# Mutational analysis of an antibody Fv designed against a CheW-like domain

The target was a CheW-like domain-containing protein from Halioglobus sp., or possibly a single domain of it. Its binding site combined a helix and tail at the C-terminus with neighbouring strands and loops.

Target sequence: MTDETKLWCALIPCSRTETWAVPQNCLAEIVTLHTDALQPPAQIIWRERTVPVLDLGGEEGPEWQQPHRDAGLVAVFLGLRGDDCEYWAVAIRGDGLKVAPLVPAEVEDAPGQARDYATAAFTFHGQLCQVPDLDSFQKKIAVSSMVA

Starting Fv: VH: DVQLQESGPSLVKPSQTLSLTCSVTGDSVTSGFWSWIRKFPGNRLEYMGYVDDDGDTSYNPSLKSRISITRDTSKNQYYLDLNSVTTEDTATYYCANFSRAYWGQGTLVTVSA VL: DIVLTQSPATLSVTPGNSVSLSCRASQSVRGYLHWYQQKSHESPRLLIKFANELLSGIPSRFSGSGSGTDFTLSINSVETEDFGMYFCQQTLELPFTFGGGTKLEIK

Here is the predicted structure of the unmutated complex.
């Protein structure tokens, strides 16, 4: 062990400008969806469950679908809200998810660049990362997805 | 069999606070998301906001400085307070729970001097 | 706010004919688009959720299609009970918004 404990995070590119940094243990699975659709679906069937899919990229972001693979990726998160939203997912855009050890010497705090949804922001290897407020997102998704 | 019923005054004077009650039977206001929606003359619908199972609220930004949604779990009711009303707040007000596809009957509130 | 524009504002139809109602969003709502029916003196009734999922108990002559910004509600062989107002609603982002409605009326 080095003199500093490394913290392993998933770095999830969600749009052209927004990369999420979350602990690995927040994720249930990275799912490959085989499709010719250019944009992620609003929901998926995952392990016989209907799971809502959040997309931060919109029409102005990089394409979600990988053209020569006819596939797109979503990251499935463990839910924090029992019956209202057991699992939820986010569309992975750009070059895909990376898992990286956060080395404190390579992390620079960037609180002035935190998006409204984030509890913190930092740069790591030149990449601006957002630490999302996962409870707030799950609440939004639960409201958006609970139409009877 | 869930039922939502709006109650409150049908006439409110400008600058007053519009206060409505939604009484819920057949389900608990401690579970789920409980909304207020209004329909203006001319059939325009506006989502006003909700209170959730934690008692947390979310409001339409156009109303945020004037709106309050609260609940009383002992009475199984939730409430709308809209401050400083004008004639533009004349509408039919509905309480609703979207996850169960339940809407109240709606109550017309007229704001007039 | 995401603006939903419904067209036409009024649609006159003879029972037995088929119709399509349009809802256009000012920006993509992906699949978070829902359709309601409201008859005179009644509360809104959800017909279709997530663009194309027909609710239980809704007649199969109703269907929905579209994604992103362009959505269609179709009624195959309109019946007299179908006349009334139809609204689309988006729930992708707050504030949730509704379209201005389409009135379906007998010719």
């Amino acid at each position: 062990m080095t003199d500093e404990t490394k913290l392993w995070c998933a770095l999830i590119p969600c749009s052209r400008t927004e990369t999420w940094a979350v602990p690995q243990n927040c994720l249930a699975e990275i799912v490959t969806l085989h499709t010719d659709a250019l944009q992620p679906p609003a929901q998926i069937i995952w392990r016989e469950r209907t799971v809502p899919v959040l997309d931060l990229g919109g029409e102005e972001g990089p394409e979600w679908q990988q053209p020569h693979r006819d596939a797109g990726l979503v990251a499935v998160f463990l839910g924090l809200r029992g019956d209202d939203c057991e699992y939820w997912a986010v569309a992975i855009r750009g070059d895909g998810l990376k898992v990286a050890p956060l080395v404190p010497a390579e992390v620079e705090d960037a609180p002035g660049q935190a998006r409204d949804y984030a509890t913190a922001a930092f740069t790591f290897h030149g990449q601006l990362c957002q630490v999302p407020d996962l409870d707030s997102f799950q609440k939004k998704i639960a409201v958006s997805s609970m139409v009877a | 069999d869930v039922q939502l019923q709006e109650s409150g005054p049908s006439l409110v004077k400008p600058s007053q606070t519009l206060s409505l009650t939604c009484s819920v039977t057949g389900d608990s206001v401690t579970s789920g998301f409980w909304s207020w929606i209004r329909k203006f003359p001319g059939n325009r619908l506006e989502y006003m906001g909700y209170v959730d199972d934690d008692g947390d609220t979310s409001y339409n930004p156009s109303l945020k400085s004037r709106i309050s949604i609260t609940r009383d779990t002992s009475k199984n009711q939730y409430y709308l307070d809209l401050n400083s009303v004008t004639t533009e707040d004349t509408a039919t007000y509905y309480c609703a729970n979207f996850s169960r596809a339940y809407w109240g009957q709606g109550t017309l509130v007229t704001v007039s001097a | 706010d995401i603006v939903l524009t419904q067209s036409p504002a009024t649609l006159s139809v003879t029972p037995g004919n088929s119709v399509s109602l349009s809802c256009r969003a000012s920006q993509s709502v992906r699949g978070y688009l829902h359709w309601y029916q409201q008859k005179s003196h009644e509360s809104p009734r959800l017909l279709i959720k997530f663009a194309n999922e027909l609710l239980s108990g809704i007649p199969s002559r109703f269907s929905g299609s579209g994604s992103g910004t362009d959505f269609t509600l179709s009624i195959n062989s309109v019946e007299t009970e179908d006349f009334g107002m139809y609204f689309c609603q988006q729930t992708l982002e707050l504030p949730f918004t509704f379209g201005g409605g389409t009135k379906l009326e007998i010719k």

All structures and outcomes reported here were computed, and none was verified by measurement. Numbering runs sequentially along each chain and follows no antibody scheme. Binder residues are labelled heavy or light, and unlabelled residues belong to the target. Each mutant was compared with its parent, the best design at that point.

## 1. Light L55I and light E93D

These two conservative mutations were expected to make little difference, and the parent was kept. Light Leu55 in CDR-L2 had only grazed target Ala148, and isoleucine made no lasting contact. Neither acid at light position 93 in CDR-L3 engaged the target steadily, so there was probably little to gain or lose.

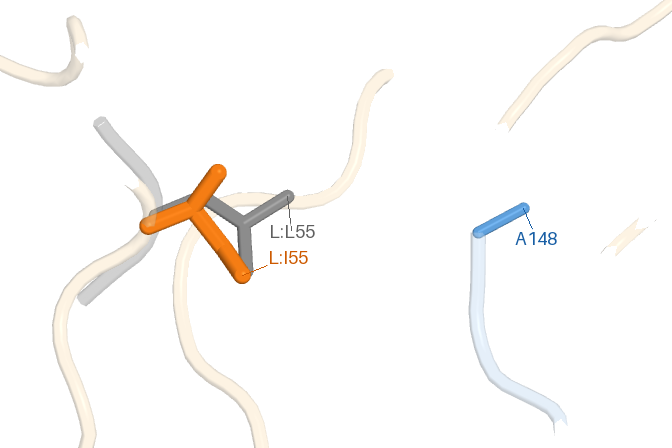
Light L55I is shown beside target Ala148, with the old side chain in gray, the new one in orange and the target in blue. Throughout, dashed lines are the polar contacts of just the one model drawn; the text counts only contacts that most of the models share.

## 2. Light G31T and light Y32V

Together, these CDR-L1 mutations were expected to hurt. Light Gly31 had brushed Ala42, while light Tyr32 lay against Ala42 and Ser144 and hydrogen-bonded to the Val53 backbone. The mutant could not be placed reliably on the target. Valine may have been too short to replace the ring, or threonine too bulky to replace glycine.

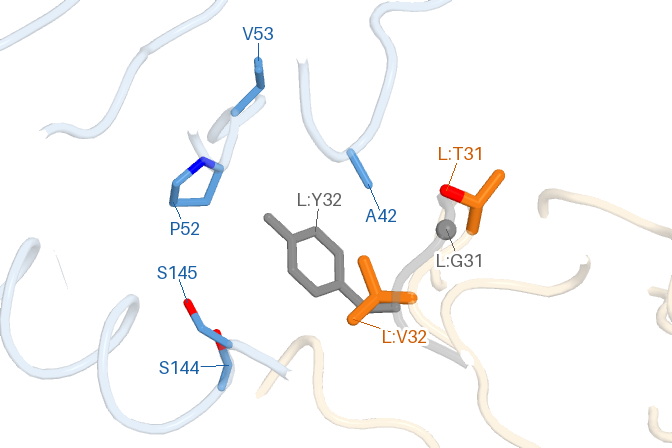
Light Y32V and G31T are shown with target Ala42, Pro52, Val53, Ser144 and Ser145.

## 3. Heavy F33M and light T91L

This pair was expected to hurt badly. Heavy Phe33 in CDR-H1 had covered Val143 and Met146, and light Thr91 in CDR-L3 had packed against Ser144 and exchanged hydrogen bonds with it. No dependable pose emerged. Losing a rigid ring and a small hydroxyl-bearing side chain plausibly disturbed the fit to the target helix.

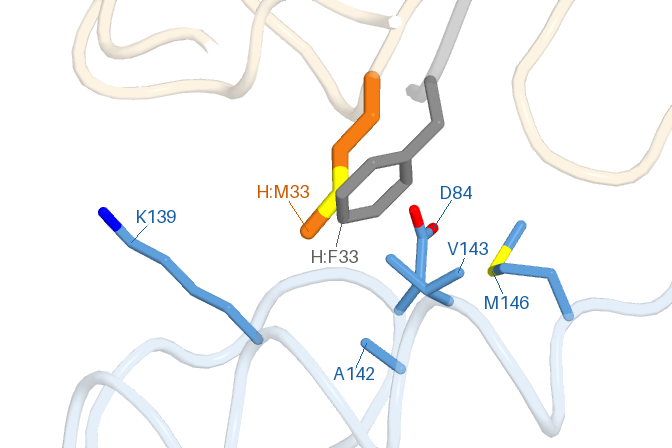
Heavy F33M is shown among target Asp84, Lys139, Ala142, Val143 and Met146.

## 4. Heavy F33W and heavy F98L

Replacing both phenylalanines was expected to help, and the mutant became the parent. Heavy Trp33 kept the packing against Val143 but not Met146. That methionine now met heavy Leu98 in CDR-H3, where phenylalanine had instead made a backbone hydrogen bond with Ala148. Light His34 also moved its contact from Val147 to Met146, and light Arg30 lost its salt bridge to Asp55. A better hydrophobic fit may explain the gain, although neither mutation was tested alone.

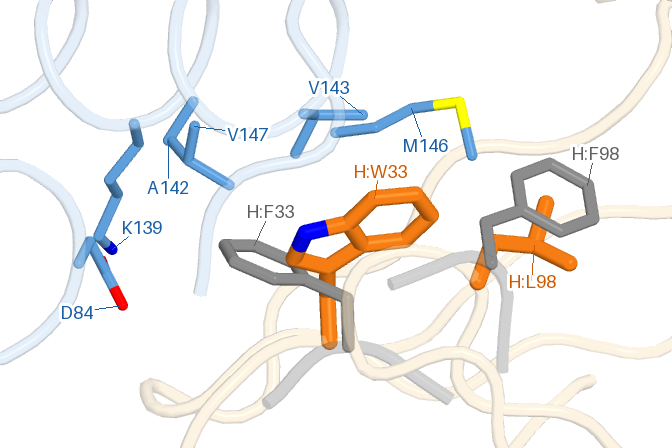
Heavy F33W and F98L are shown near target Ala142, Val143, Met146 and Val147.

## 5. Light Q89N and light T91Y

The expected effect of these CDR-L3 mutations was to hurt. Light Gln89 had scarcely reached Met146, whereas light Thr91 had hydrogen-bonded to Ser144 and rested against both residues. Tyrosine may have crowded this spot, but the mutant's placement was too uncertain to show it.

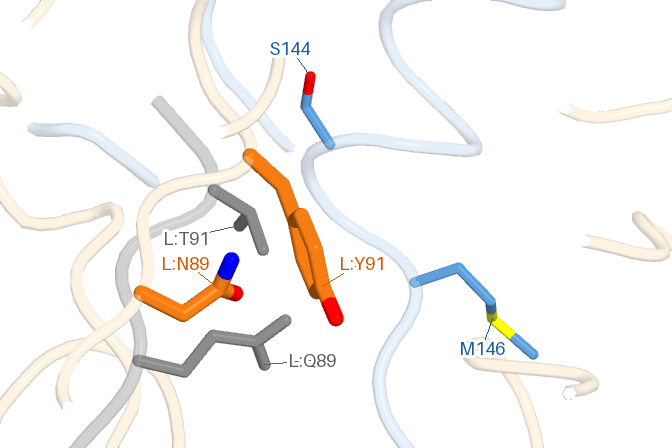
Light T91Y and Q89N are shown with target Ser144 and Met146.

## 6. Heavy D52Q and light K49W

Exchanging these charged residues was expected to hurt severely. Heavy Asp52 in CDR-H2 had formed a salt bridge with Lys139, which neutral glutamine cannot do. Light Lys49, a framework residue, had only skimmed Met146, and tryptophan added considerable bulk there. Without a trustworthy pose, the cause remained open.

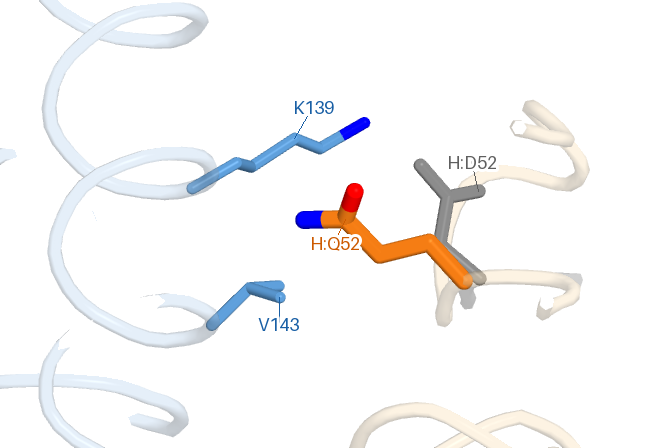
Heavy D52Q is shown near target Lys139 and Val143, with the mutant laid onto the parent's pose.

## 7. Heavy S99K and light Y32F

These mutations were expected to help, and both were carried forward. Heavy Ser99 had rested on Val147; the lysine lay against Met146 and made backbone-to-backbone hydrogen bonds with Met146 and Ala148. Light Phe32, lacking the hydroxyl, gave up the bond to Val53 and the contact with Ser145, but kept Ala42 and Ser144 and reached Ile141.

Heavy Trp33 and heavy Tyr50 also gained packing against Met146, and heavy Leu98 gained a backbone bond with Ala148, suggesting a better-seated tail. The bridge from heavy Asp52 to Lys139 disappeared, so it was apparently dispensable.

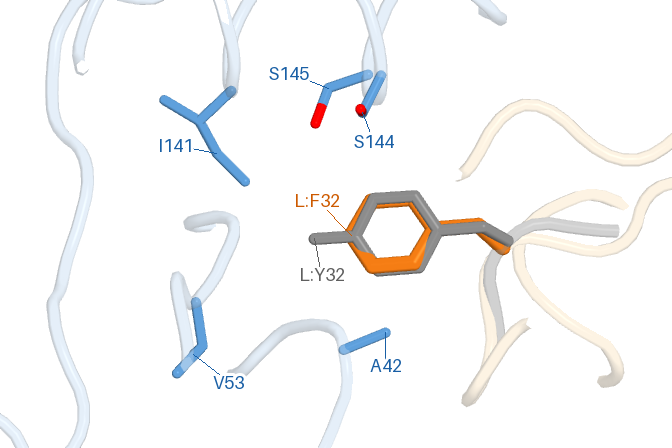
Light Y32F is shown with target Ala42, Val53, Ile141, Ser144 and Ser145.

## 8. Heavy D54E and light F96N

Expected to help greatly, this combination became the next parent. Heavy Glu54 in CDR-H2 kept the aspartate's salt bridges to Arg81 and Lys139, although it approached the like-charged Asp135. Light Phe96 in CDR-L3 had packed against Val143 and Met146, while asparagine merely brushed Val143.

Elsewhere, the heavy Gly32 backbone bonded to Asp84, light Leu46 met Ala148 and light Lys49 met Thr50, while heavy Lys99 lost its contacts with Met146 and Ala148. The longer acid and smaller light-chain residue may have let the interface resettle, but the contacts did not clearly explain so large a gain.

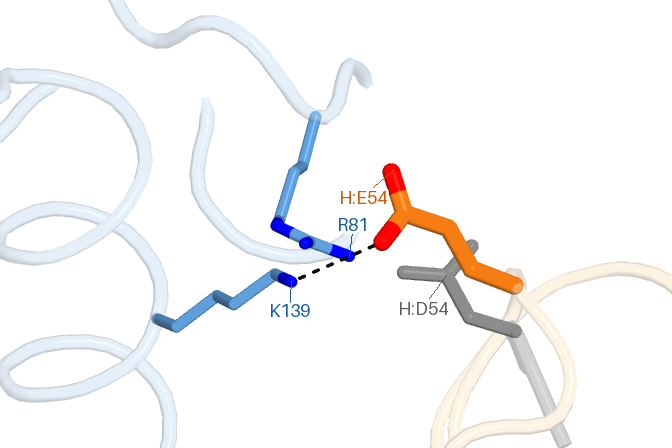
Heavy D54E is shown with target Arg81 and Lys139.

## 9. Heavy R100K and light T91S

Although conservative, these mutations were expected to hurt greatly. Heavy Arg100 in CDR-H3 had formed a salt bridge with Asp84, whereas lysine found no steady partner. Light Ser91 reproduced the threonine's contacts with Ser144. Heavy Leu98 also lost its bond to Ala148. Suspicion therefore fell mainly on losing the arginine, whose reach and broad guanidinium group may have mattered beyond its charge.

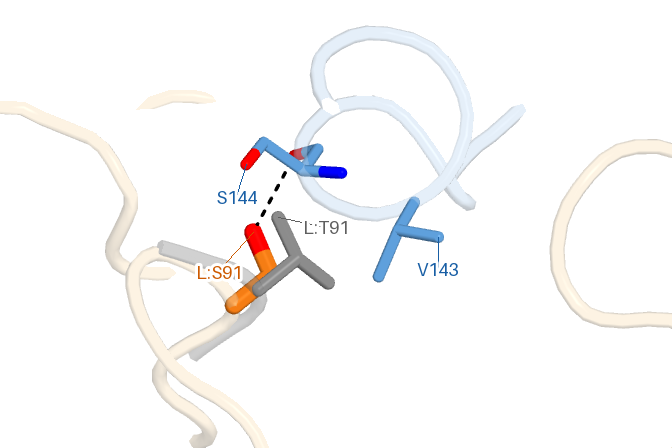
Light T91S is shown beside target Val143 and Ser144.

## 10. Heavy E54D and light T91V

This pairing, too, was expected to hurt severely, and it gave no reliable pose. Heavy Glu54 had bridged Arg81 and Lys139, but so had aspartate in an earlier parent. Valine resembles threonine in shape yet lacks the hydroxyl that light Thr91 offered to Ser144. That loss was a plausible cause, although shortening the acid may have contributed.

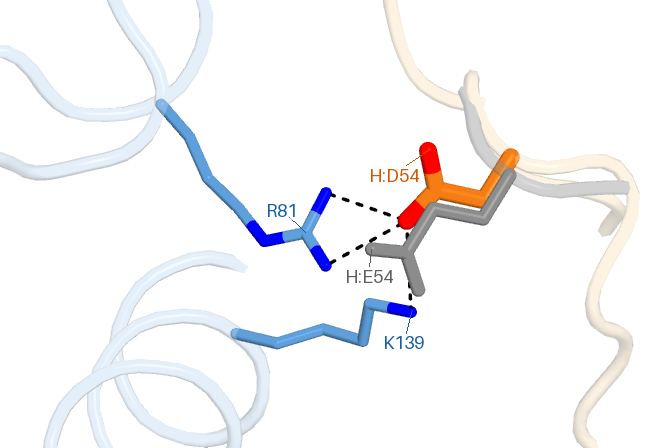
Heavy E54D is shown near target Arg81 and Lys139.

## 11. Heavy R100N and light E53L

Removing these charges was expected to hurt badly. Heavy Asn100 made no steady contact in place of the bridge to Asp84. Light Glu53 in CDR-L2 had packed against Thr50 and hydrogen-bonded to it, whereas leucine only grazed Gln43 and Thr50. Ala148 traded its bond with heavy Leu98 for contacts with heavy Ser35 and heavy Tyr47, suggesting that the tail had slipped.

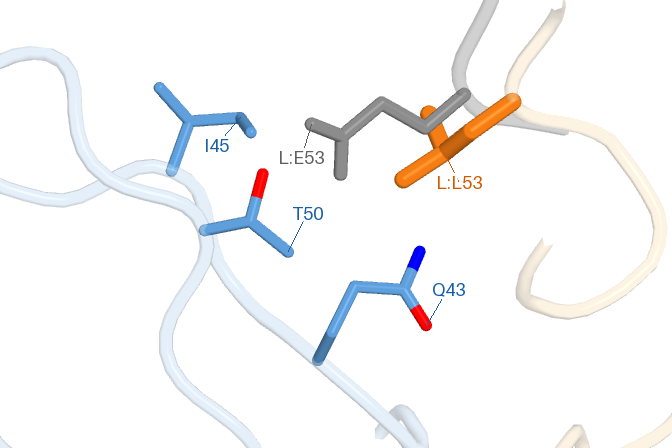
Light E53L is shown with target Gln43, Ile45 and Thr50.

## 12. Heavy S35R and light R30F

The two mutations were expected to hurt by a wide margin. Light Arg30 in CDR-L1 had hydrogen-bonded to the backbones of Pro40, Pro41 and Val53; phenylalanine, with no side-chain donor, lay against Asp55 instead. Heavy Ser35 had hardly touched Met146, while arginine bonded to the Ala148 backbone. The pose shifted, and heavy Trp33 lost Asp84 and Ala142, so the new contacts apparently failed to compensate.

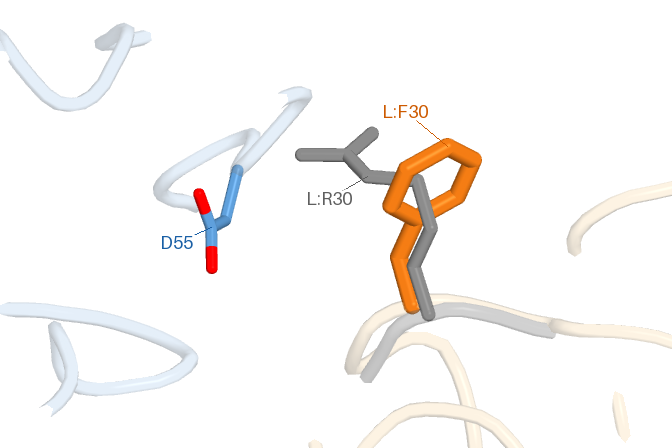
Light R30F is shown beside target Asp55, with the parent laid onto the mutant's pose.

## 13. Heavy Y50H and light N96W

This exchange was expected to hurt. Heavy Tyr50 in CDR-H2 had covered Val143 and Met146, and histidine held neither. Light Trp96, replacing the marginal asparagine, packed against both and bonded to the Val143 backbone. However, heavy Gly32 lost its bond to Asp84, and light Lys49 and light Glu53 lost their packing against Thr50. The local gain seemed to come at the expense of the wider fit.

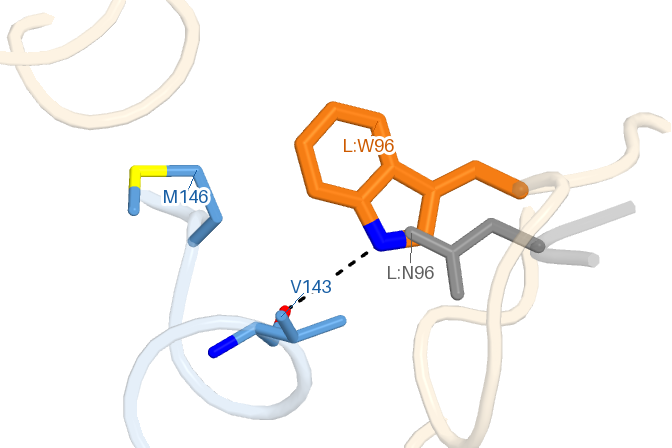
Light N96W is shown with target Val143 and Met146.

## 14. Heavy S31A and light L92P

Alanine and proline at these positions were expected to hurt. Before and after, heavy residue 31 only skimmed Asp84, as light residue 92 did Ser144. Neighbouring light Thr91, however, lost the hydrogen bond from its backbone to Ser144, perhaps because proline constrained CDR-L3.

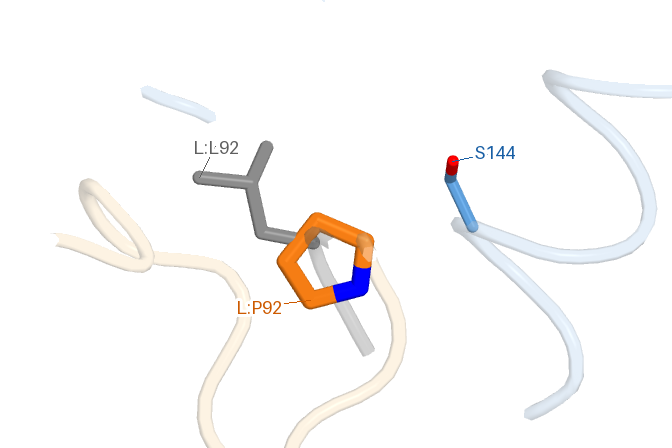
Light L92P is shown beside target Ser144.

## 15. Heavy L98Y and heavy R100G

These CDR-H3 mutations were expected to hurt greatly. Heavy Tyr98 still lay against Met146 but lacked the leucine's backbone bond with Ala148, and heavy Gly100 could not bridge to Asp84. As in mutant 11, Ala148 met heavy Ser35 and heavy Tyr47, hinting that heavy Arg100 had helped to hold the loop and tail in register.

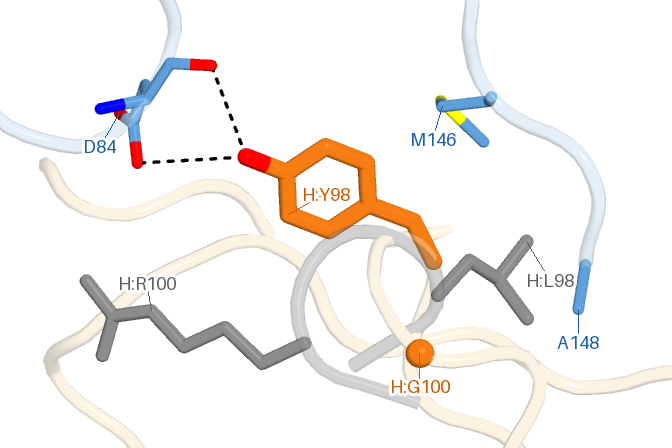
Heavy L98Y and R100G are shown with target Asp84, Met146 and Ala148.

## The resulting design and the target's preferences

Mutant 8 was the best design overall. It carried heavy F33W, D54E, F98L and S99K with light Y32F and F96N. Together these were expected to help greatly relative to the start, and the interface was modelled with confidence.

Final Fv: VH: DVQLQESGPSLVKPSQTLSLTCSVTGDSVTSGWWSWIRKFPGNRLEYMGYVDDEGDTSYNPSLKSRISITRDTSKNQYYLDLNSVTTEDTATYYCANLKRAYWGQGTLVTVSA VL: DIVLTQSPATLSVTPGNSVSLSCRASQSVRGFLHWYQQKSHESPRLLIKFANELLSGIPSRFSGSGSGTDFTLSINSVETEDFGMYFCQQTLELPNTFGGGTKLEIK

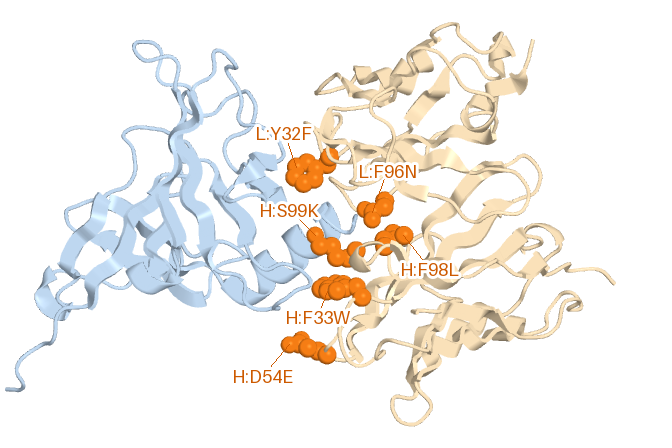
The final complex is shown with the target in pale blue, the binder in pale orange and the side chains that differ from the start as orange spheres.

Because mutations came in pairs, preferences at single positions remained inferences. The predictions favored hydrophobic cover for the target's helix and tail: aromatic heavy Trp33 and heavy Tyr50 over Val143 and Met146, and heavy Leu98 against Met146 with its backbone bonded to Ala148. Light Phe32 supplied a ring over Ala42 and Ser144 without needing a hydroxyl, while light Leu46, light Lys49 and light Phe50 lined the tail.

Around this core, the predictions favored matched polar groups. Acids at heavy positions 53, 54 and 56 faced Arg81 and Lys139, and heavy Arg100 paired with Asp84. Light Arg30 donated hydrogen bonds to the target backbone, light Glu53 bonded to Thr50, and the small, hydroxyl-bearing light Thr91 held Ser144.

The changes most consistently disfavored were replacements of heavy Arg100 or light Thr91, since every mutant containing one was expected to hurt. On thinner evidence, the predictions also favored avoiding valine at light 32, proline at light 92, a large aromatic at light 96, and hydrophobic substitutes for the hydrogen-bonding residues at light 30 and light 53.